A tryptophan, the only one in the chain, sits in a loop at a binding site otherwise made largely of helices and strand. The target is a bacterial Fido domain-containing protein, and the binder is an 85-residue minibinder with a strand and three helices.

Target sequence: MLQPWFLDIDHTMQLHRSLIETYGGSEGIRDVGLPHSALAMPQASFGGEFLHRDLFEMAAAYLYHIVQNHPFIDGNKRTGAAAAIIFLSMNDMELIVEDS

Starting binder: ERRLVIRPRSEPSSREDKNERVQDLIARAAAALDDDEWIPQLFEAIAESSKDPESRIRAIAAFLAVVKDAGSDPEDIEKLAKKLQ

Folding the sequences together gives this model.
């Protein structure tokens, strides 16, 4: 796997703010360390190898850790979902909504 | 009924300023997530897209942990479990 692009804290904070502005809720961080912890997991490695074997597992890790770590006062689910979407899009995937 | 599908981009990413591209994606993602019902569908689409069985299983396990912790509908949990068969 080539070196993926990964979100950083600034991207995530901007994303959180945008989602609160759009959908409401209280902007803010519960603990300054929680967002950093959530963002570290998708790119975690051991012995020079990523722990997550493909882009999709990494995307799932963004969603999982942002939601579970609950780093923000509000908007954790949406922030986690959007982070996964942005990660995939920046790594040359696209999301399509299909009608059935 | 709407359904999420993830696939490779038909046109490769350019060497454009990545920060500008991220800002555009932030705005688009914020506009698209008007309903929390997307989150289970997003997890499902992510898991279904993985070609590696171990990664697929781990992605589904991550989703099940999130929905279980949040008190999610058991029917949604059962749907995901069946995809592991």
């Amino acid at each position: 796997m080539l070196q993926p692009w990964f979100l950083d804290i600034d991207h995530t904070m901007q994303l959180h703010r945008s989602l609160i502005e759009t959908y409401g809720g209280s902007e803010g961080i519960r603990d300054v360390g929680l967002p950093h912890s959530a963002l570290a997991m998708p790119q975690a490695s051991f012995g020079g190898e990523f722990l997550h074997r493909d882009l999709f597992e990494m995307a799932a890790a963004y969603l999982y850790h942002i939601v579970q770590n609950h780093p923000f006062i509000d908007g954790n689910k949406r922030t986690g979902a959007a982070a996964a979407i942005i990660f995939l899009s920046m790594n040359d995937m696209e999301l399509i909504v299909e009608d059935s | 009924e709407r359904r999420l599908v993830i696939r490779p981009r038909s046109e490769p990413s350019s060497r454009e300023d990545k920060n500008e591209r991220v800002q555009d994606l932030i705005a688009r993602a914020a506009a698209a997530l008007d309903d929390d019902e997307w989150i289970p569908q997003l997890f499902e689409a992510i898991a279904e897209s993985s070609k590696d069985p171990e990664s697929r299983i781990r992605a589904i396990a991550a989703f099940l942990a999130v929905v279980k912790d949040a008190g999610s509908d058991p029917e949604d949990i059962e749907k995901l479990a069946k995809k592991l068969q």

Every structure and every change in binding described here is predicted by computation, not measured. Swaps are always in the binder, and each mutant is built on the best design so far and compared with it.

## Mutant 1: helices 2 and 3

Does L42Q/S55A make the binder less sticky toward the target? Yes, it is predicted to be less sticky, and is dropped. Leu42 packs against the target's Ala81, Ile85 and Leu95, while Ser55 hydrogen-bonds to target Glu57. Neither replacement keeps a steady contact. Polar glutamine probably suits that greasy patch poorly, and alanine has no hydroxyl to offer.

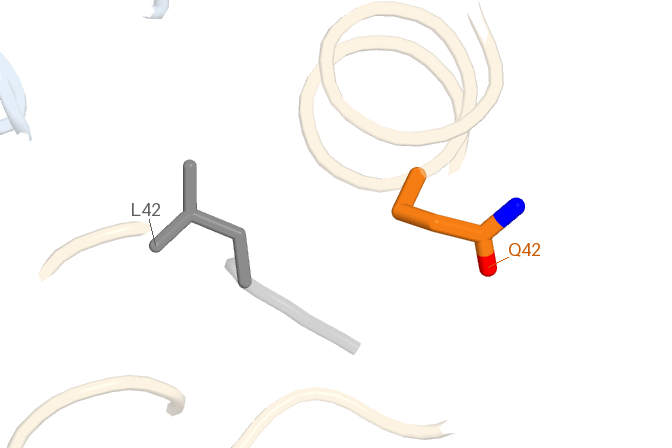
L42Q, with the old binder laid onto the new pose, the old side chain gray and the new one orange; target residues, blue in these close-ups, are too distant to be drawn here. Dashes in these pictures mark polar contacts in a single prediction; the description keeps to bonds found in a majority of the models.

## Mutant 2: the strand and helix 2

Is I6W/D36E a better binder? Yes, it is predicted to be better, and both swaps are carried forward. Ile6 touches the target's Met93 and Leu95; tryptophan keeps these and also reaches Phe56, Ile85, Leu88 and Glu94. Asp36 only grazes target Arg78, whereas the longer glutamate forms salt bridges with Lys77 and Arg78. Greater reach may help at either position.

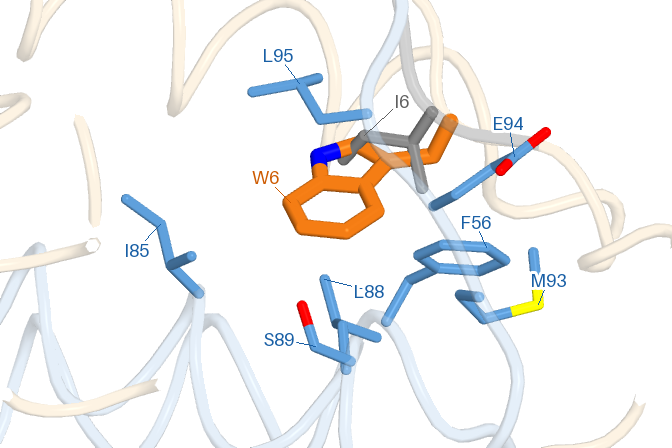
I6W among target Phe56, Ile85, Leu88, Met93 and Leu95.

## Mutant 3: positions 3 and 46

Is R3Y/I46L likely to make the binder stickier? No, predicted binding is about the same, and the swaps are not kept. Tyr3 retains the backbone pairing with target Glu98, trading arginine's salt bridge for a hydrogen bond and packing on Glu98 and Ser100. Leu46 loses isoleucine's hold on the target's Phe56, Ala59 and Leu88. The effects may cancel, or both may be small.

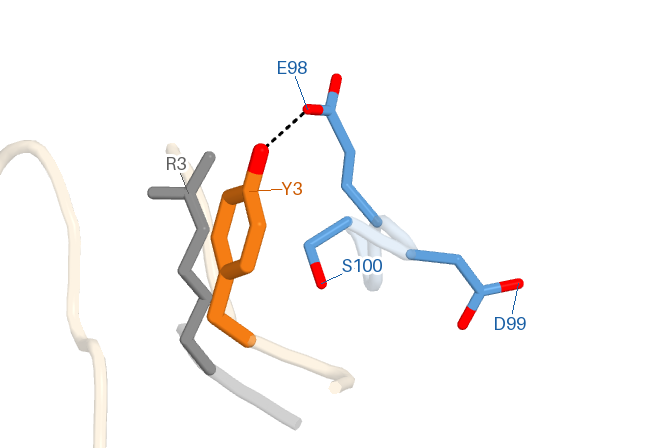
R3Y beside target Glu98, Asp99 and Ser100.

## Mutant 4: helices 1 and 2

Is K18A/E36Q a neutral change? No, it is predicted to be strongly detrimental, and is discarded. Ala18 touches target Met90, as lysine does. Gln36 is about the size of glutamate but uncharged, and it loses the salt bridges and packing with target Lys77 and Arg78. The missing charge is the likelier cause, though it is not tested alone.

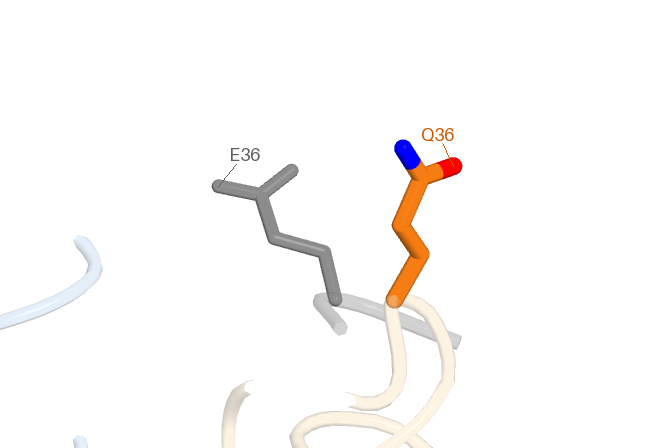
E36Q, with the old binder laid onto the new pose and no target residue near enough to draw.

## Mutant 5: the strand and helix 1

What is the verdict on L4Y/I26M? It is predicted to be beneficial, and becomes the best design so far. Leu4 rests on target Leu95, and the broader tyrosine covers Val97 too. Met26 keeps isoleucine's contacts with target Gln14 and Leu15, and meets His11 while letting go of Ile86 in this model. A wider ring and a flexible chain may each fit their surface better.

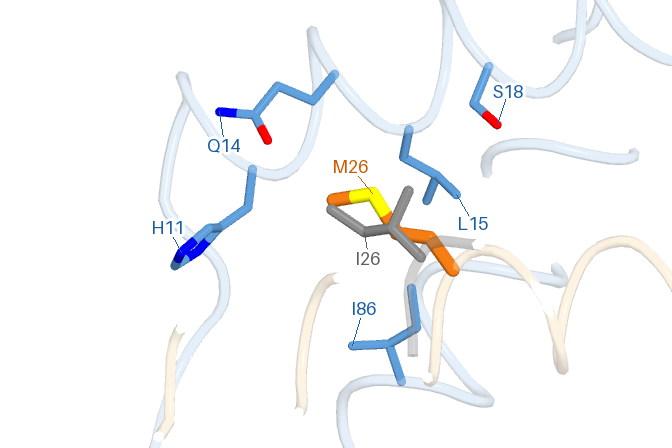
I26M with target His11, Gln14, Leu15 and Ile86.

## Mutant 6: the strand and a loop

Does V5N/S50K make the binder less sticky? Yes, far less in the prediction, so it is set aside. Asn5 keeps valine's backbone hydrogen bond to target Ile96, but asparagine generally favors a strand less. Ser50 hydrogen-bonds to target Asp54, while lysine finds no steady partner despite its complementary charge. A short hydroxyl side chain may fit this loop better.

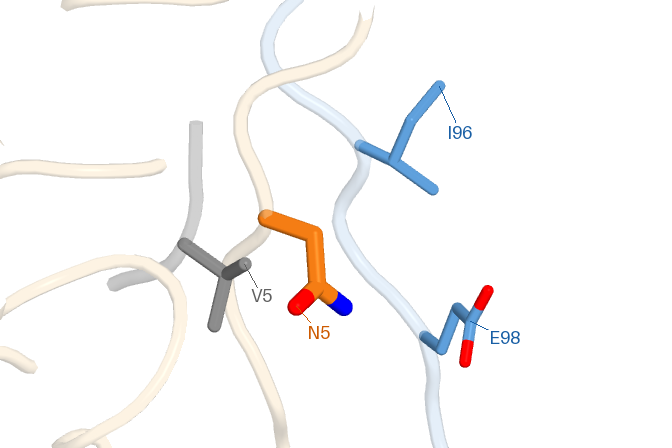
V5N next to target Ile96 and Glu98.

## Mutant 7: positions 33 and 49

Does L33F/S49D bind better than the best design so far? No, it is predicted to bind far more poorly, and is not kept. Loop residue Leu33 packs on the target's Ala81, Ala82 and Ile85. Phenylalanine gains packing on Leu19, Tyr23 and Arg78 but leaves Ile85. In helix 2, Asp49 loses serine's contact with target Phe56. The ring may displace the loop, or a carboxylate may be unwelcome beside an aromatic surface.

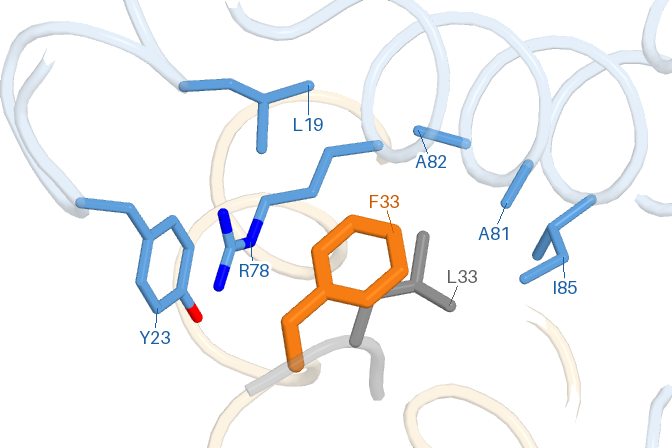
L33F with target Leu19, Tyr23, Arg78, Ala81, Ala82 and Ile85.

## Mutant 8: helices 1 and 3

Is R21H/R58E likely to make the binder stickier? No, it is predicted to be far less sticky, and is dropped. Arg21 hydrogen-bonds to the backbone of target Ser89 and packs on Met90, while Arg58 forms a salt bridge with target Glu57. The mutant cannot be placed reliably, so its contacts are unknown. Histidine may be too short, and Glu58 could repel Glu57.

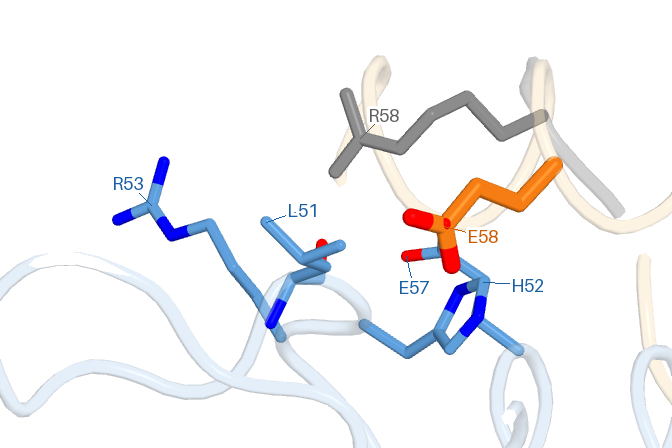
R58E, laid onto the earlier design's pose, near target Leu51, His52, Arg53 and Glu57.

## Mutant 9: positions 2 and 23

Is R2M/Q23I neutral for binding? No, the predicted loss is large, and neither swap stays. Met2 lies along the target's Val97, Glu98 and Asp99 but cannot make arginine's salt bridge to Asp99. In helix 1, Gln23 hydrogen-bonds to target Gln14, which isoleucine hardly reaches. Both swaps remove a polar interaction, and the added packing apparently does not compensate.

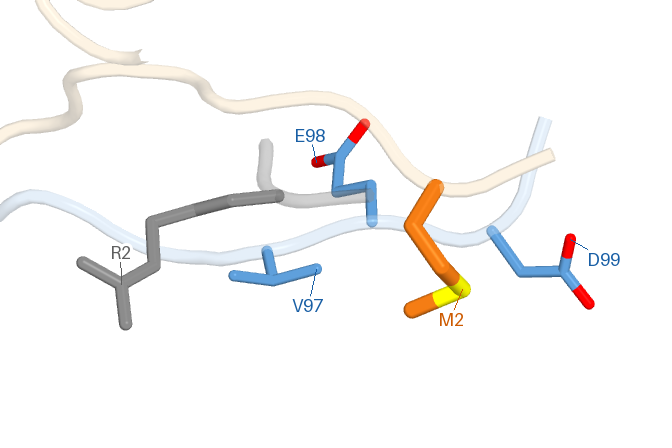
R2M, with the old binder laid onto the new pose, beside target Val97, Glu98 and Asp99.

## Mutant 10: positions 7 and 42

How does R7A/L42F fare? It is predicted to be strongly detrimental, and is discarded. Ala7 preserves the backbone bond to target Glu94 but loses arginine's packing on Ile96. Phe42 touches target Ile85 and no longer Ala81. With the glutamine result, this suggests that position 42 needs leucine's shape as well as its greasiness, although the shortened strand residue may be responsible here.

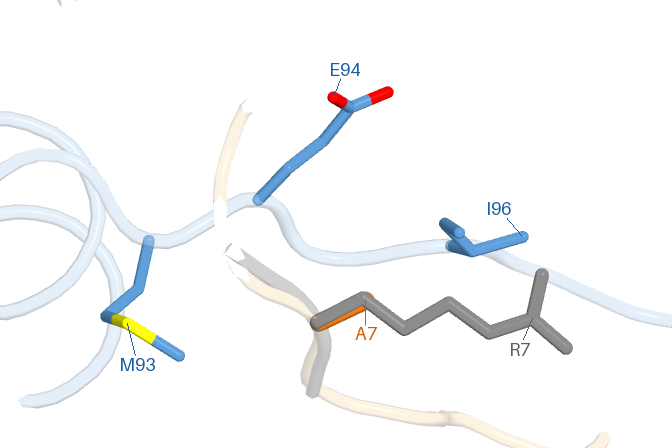
R7A facing target Met93, Glu94 and Ile96.

## Mutant 11: helix 1 and the following loop

Does V22A/D34S make the binder less sticky? Yes, predicted binding is much weaker, and the swaps are left behind. Val22 nestles among the target's Trp5, His11 and Met90; the smaller alanine loses His11, possibly leaving a gap. Ser34 still packs on target Tyr23, but the backbone hydrogen bond that Asp34 makes to target Arg78 shifts to Tyr23.

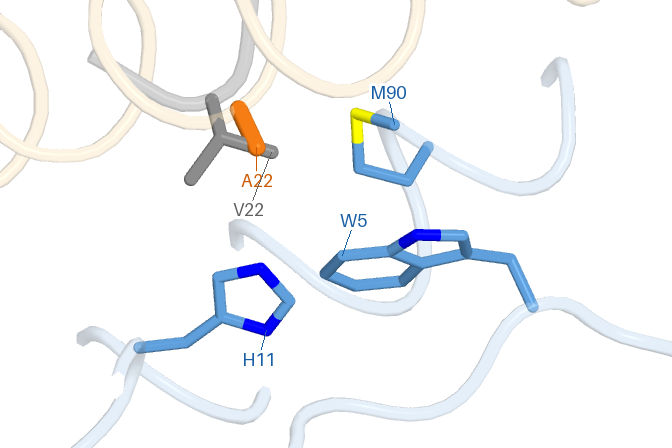
V22A with target Trp5, His11 and Met90.

## Mutant 12: positions 2 and 29

Is R2K/A29V the better binder? No, it is predicted to be much poorer, and is not adopted. Lys2 keeps the positive charge and the packing on target Val97, yet misses the salt bridge to Asp99. In helix 1, Val29 adds target Ile86 to alanine's contacts with Ala82 and Ile85. Its branched side chain may crowd the helices, but the contacts do not clearly explain so large a loss.

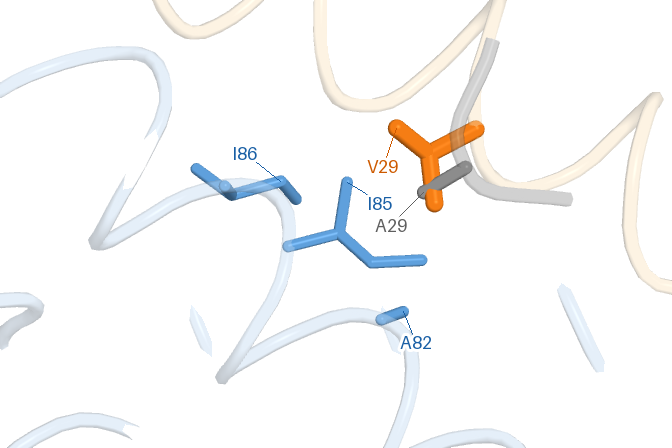
A29V against target Ala82, Ile85 and Ile86.

## Mutant 13: positions 8 and 43

Is P8A/F43L likely to increase stickiness? No, a large decrease is predicted, and the mutant is dropped. At the end of the strand, Pro8 packs on target Met93, which alanine only brushes. In helix 2, Phe43 rests on the target's Ala60 and Leu63, while leucine makes no lasting contact. Both smaller side chains seem to fall short of the nonpolar surface.

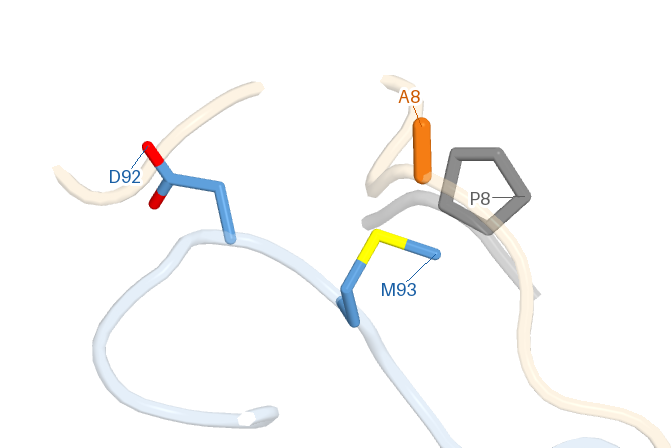
P8A near target Asp92 and Met93.

## Mutant 14: positions 23 and 36

Is Q23V/E36R a neutral change? No, it is predicted to be highly detrimental, and is discarded. Valine, like isoleucine earlier, cannot make Gln23's hydrogen bond to target Gln14. Arg36 loses glutamate's packing on target Lys77 and Arg78, plausibly because like charges repel. Together with the glutamine mutant, this points to a preference for an acid at position 36.

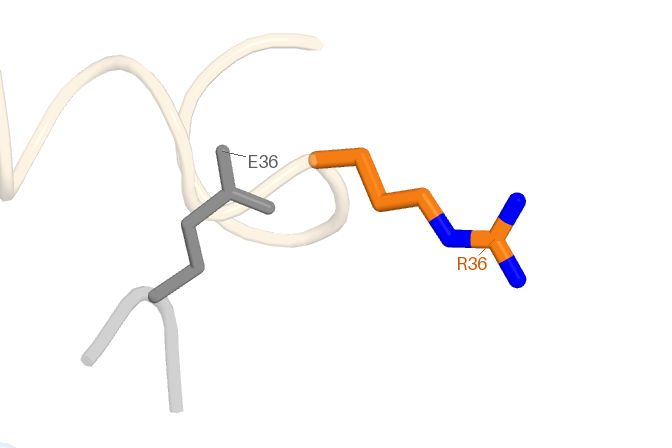
E36R, with the old binder laid onto the new pose and no target residue close enough to appear.

## Mutant 15: both ends of the strand

What is the verdict on R2Q/R9Y? It is predicted to be strongly detrimental, and is not kept. Arg2 packs on target Val97 and pairs with Asp99. Arg9, just past the strand, bonds backbone to backbone with target Asp92 and packs on Asp92 and Met93. No trustworthy pose emerges for the mutant, so a lost salt bridge or an awkward tyrosine ring is only a guess.

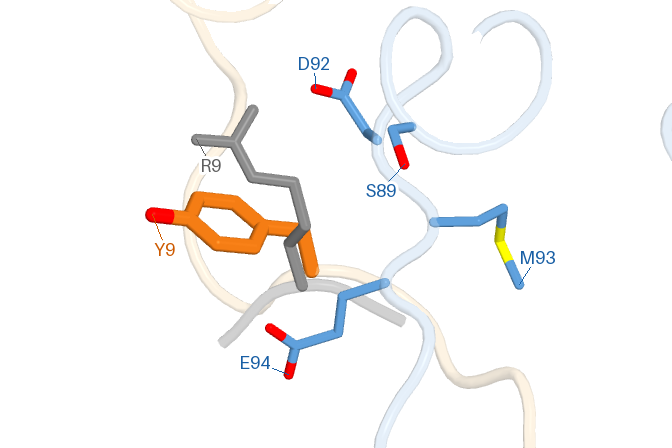
R9Y with target Ser89, Asp92, Met93 and Glu94.

## Mutant 16: a loop and helix 3

Does R9A/A65E make the binder less sticky? No, it is predicted to be stickier, and both swaps are carried forward. Ala9 gives up target Met93 but keeps the backbone bond and packing with Asp92, suggesting that arginine is dispensable here. Ala65 scarcely meets target Tyr64, whereas glutamate packs against it and forms a hydrogen bond. That added reach could explain the gain, though neither swap is tested alone.

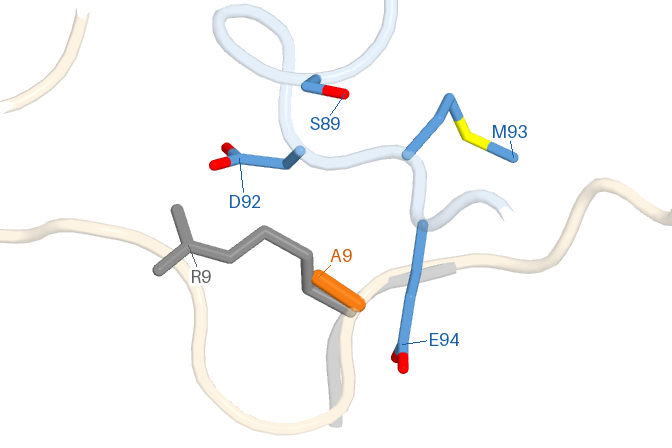
R9A beside target Ser89, Asp92, Met93 and Glu94.

## Mutant 17: positions 33 and 42

Does L33Q/L42Q bind better than the best design so far? No, it is predicted to bind far worse, and is dropped. Gln33 adds hydrogen bonds with the target's Tyr23 and Arg78 but abandons leucine's packing on Ala81, Ala82 and Ile85. Gln42 keeps target Ile85 and loses Ala81. The new polar bonds apparently cannot make up for uncovering this hydrophobic patch.

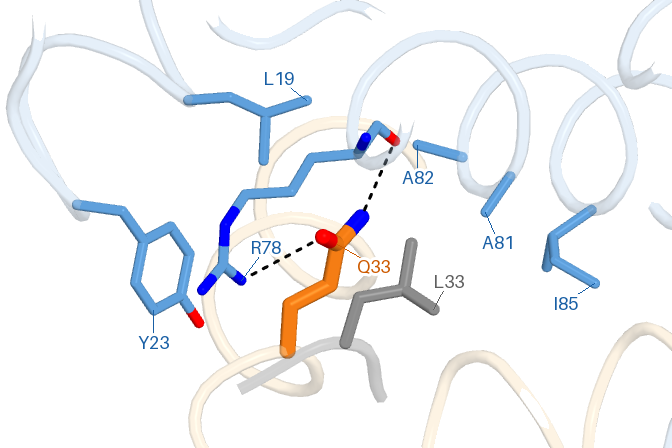
L33Q among target Leu19, Tyr23, Arg78, Ala81, Ala82 and Ile85.

## What this target wants

The best design overall is mutant 16, which carries L4Y/I6W/R9A/I26M/D36E/A65E and is predicted to bind far better than the starting binder, with a confidently modelled interface.

Final binder: ERRYVWRPASEPSSREDKNERVQDLMARAAAALDDEEWIPQLFEAIAESSKDPESRIRAIAAFLEVVKDAGSDPEDIEKLAKKLQ

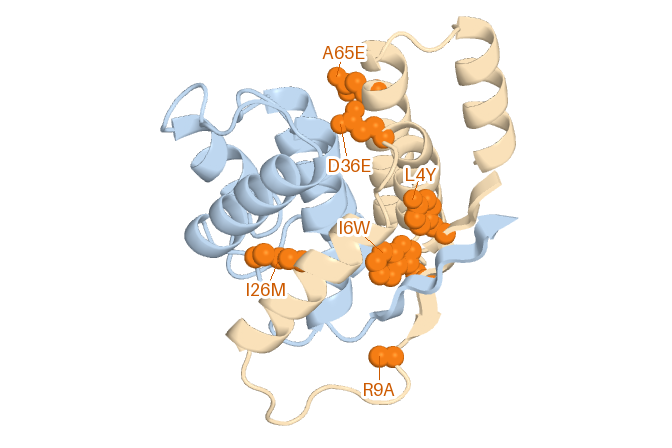
The whole final complex, with the target pale blue, the binder pale orange and the side chains that differ from the start as orange spheres.

Because swaps come in pairs, each positional preference is an inference. The predictions favor a binder strand that pairs its backbone with the target from Asp92 to Ser100, with aromatic side chains at binder positions 4 and 6 and proline at 8. Alanine suffices at 9.

In the core, they favor binder Leu33 and Leu42 over the target's Ala81 and Ile85, a small alanine at 29, and Phe43 against target Ala60, Leu63 and Tyr64. Binder Val22 and Met26 cover the surface around target His11.

Around this core, they favor well-matched polar side chains: binder Glu36 by target Lys77 and Arg78, Glu65 on target Tyr64, Gln23 on target Gln14, and Ser50 on target Asp54. Arginines at binder positions 2, 21 and 58 face the target's Asp99, Asp92 and Glu57.

The predictions argue against glutamine or phenylalanine in place of the core leucines, smaller side chains at 22 or 43, removing the acid at 36, and trading polar partners at 2 or 23 for greasy ones.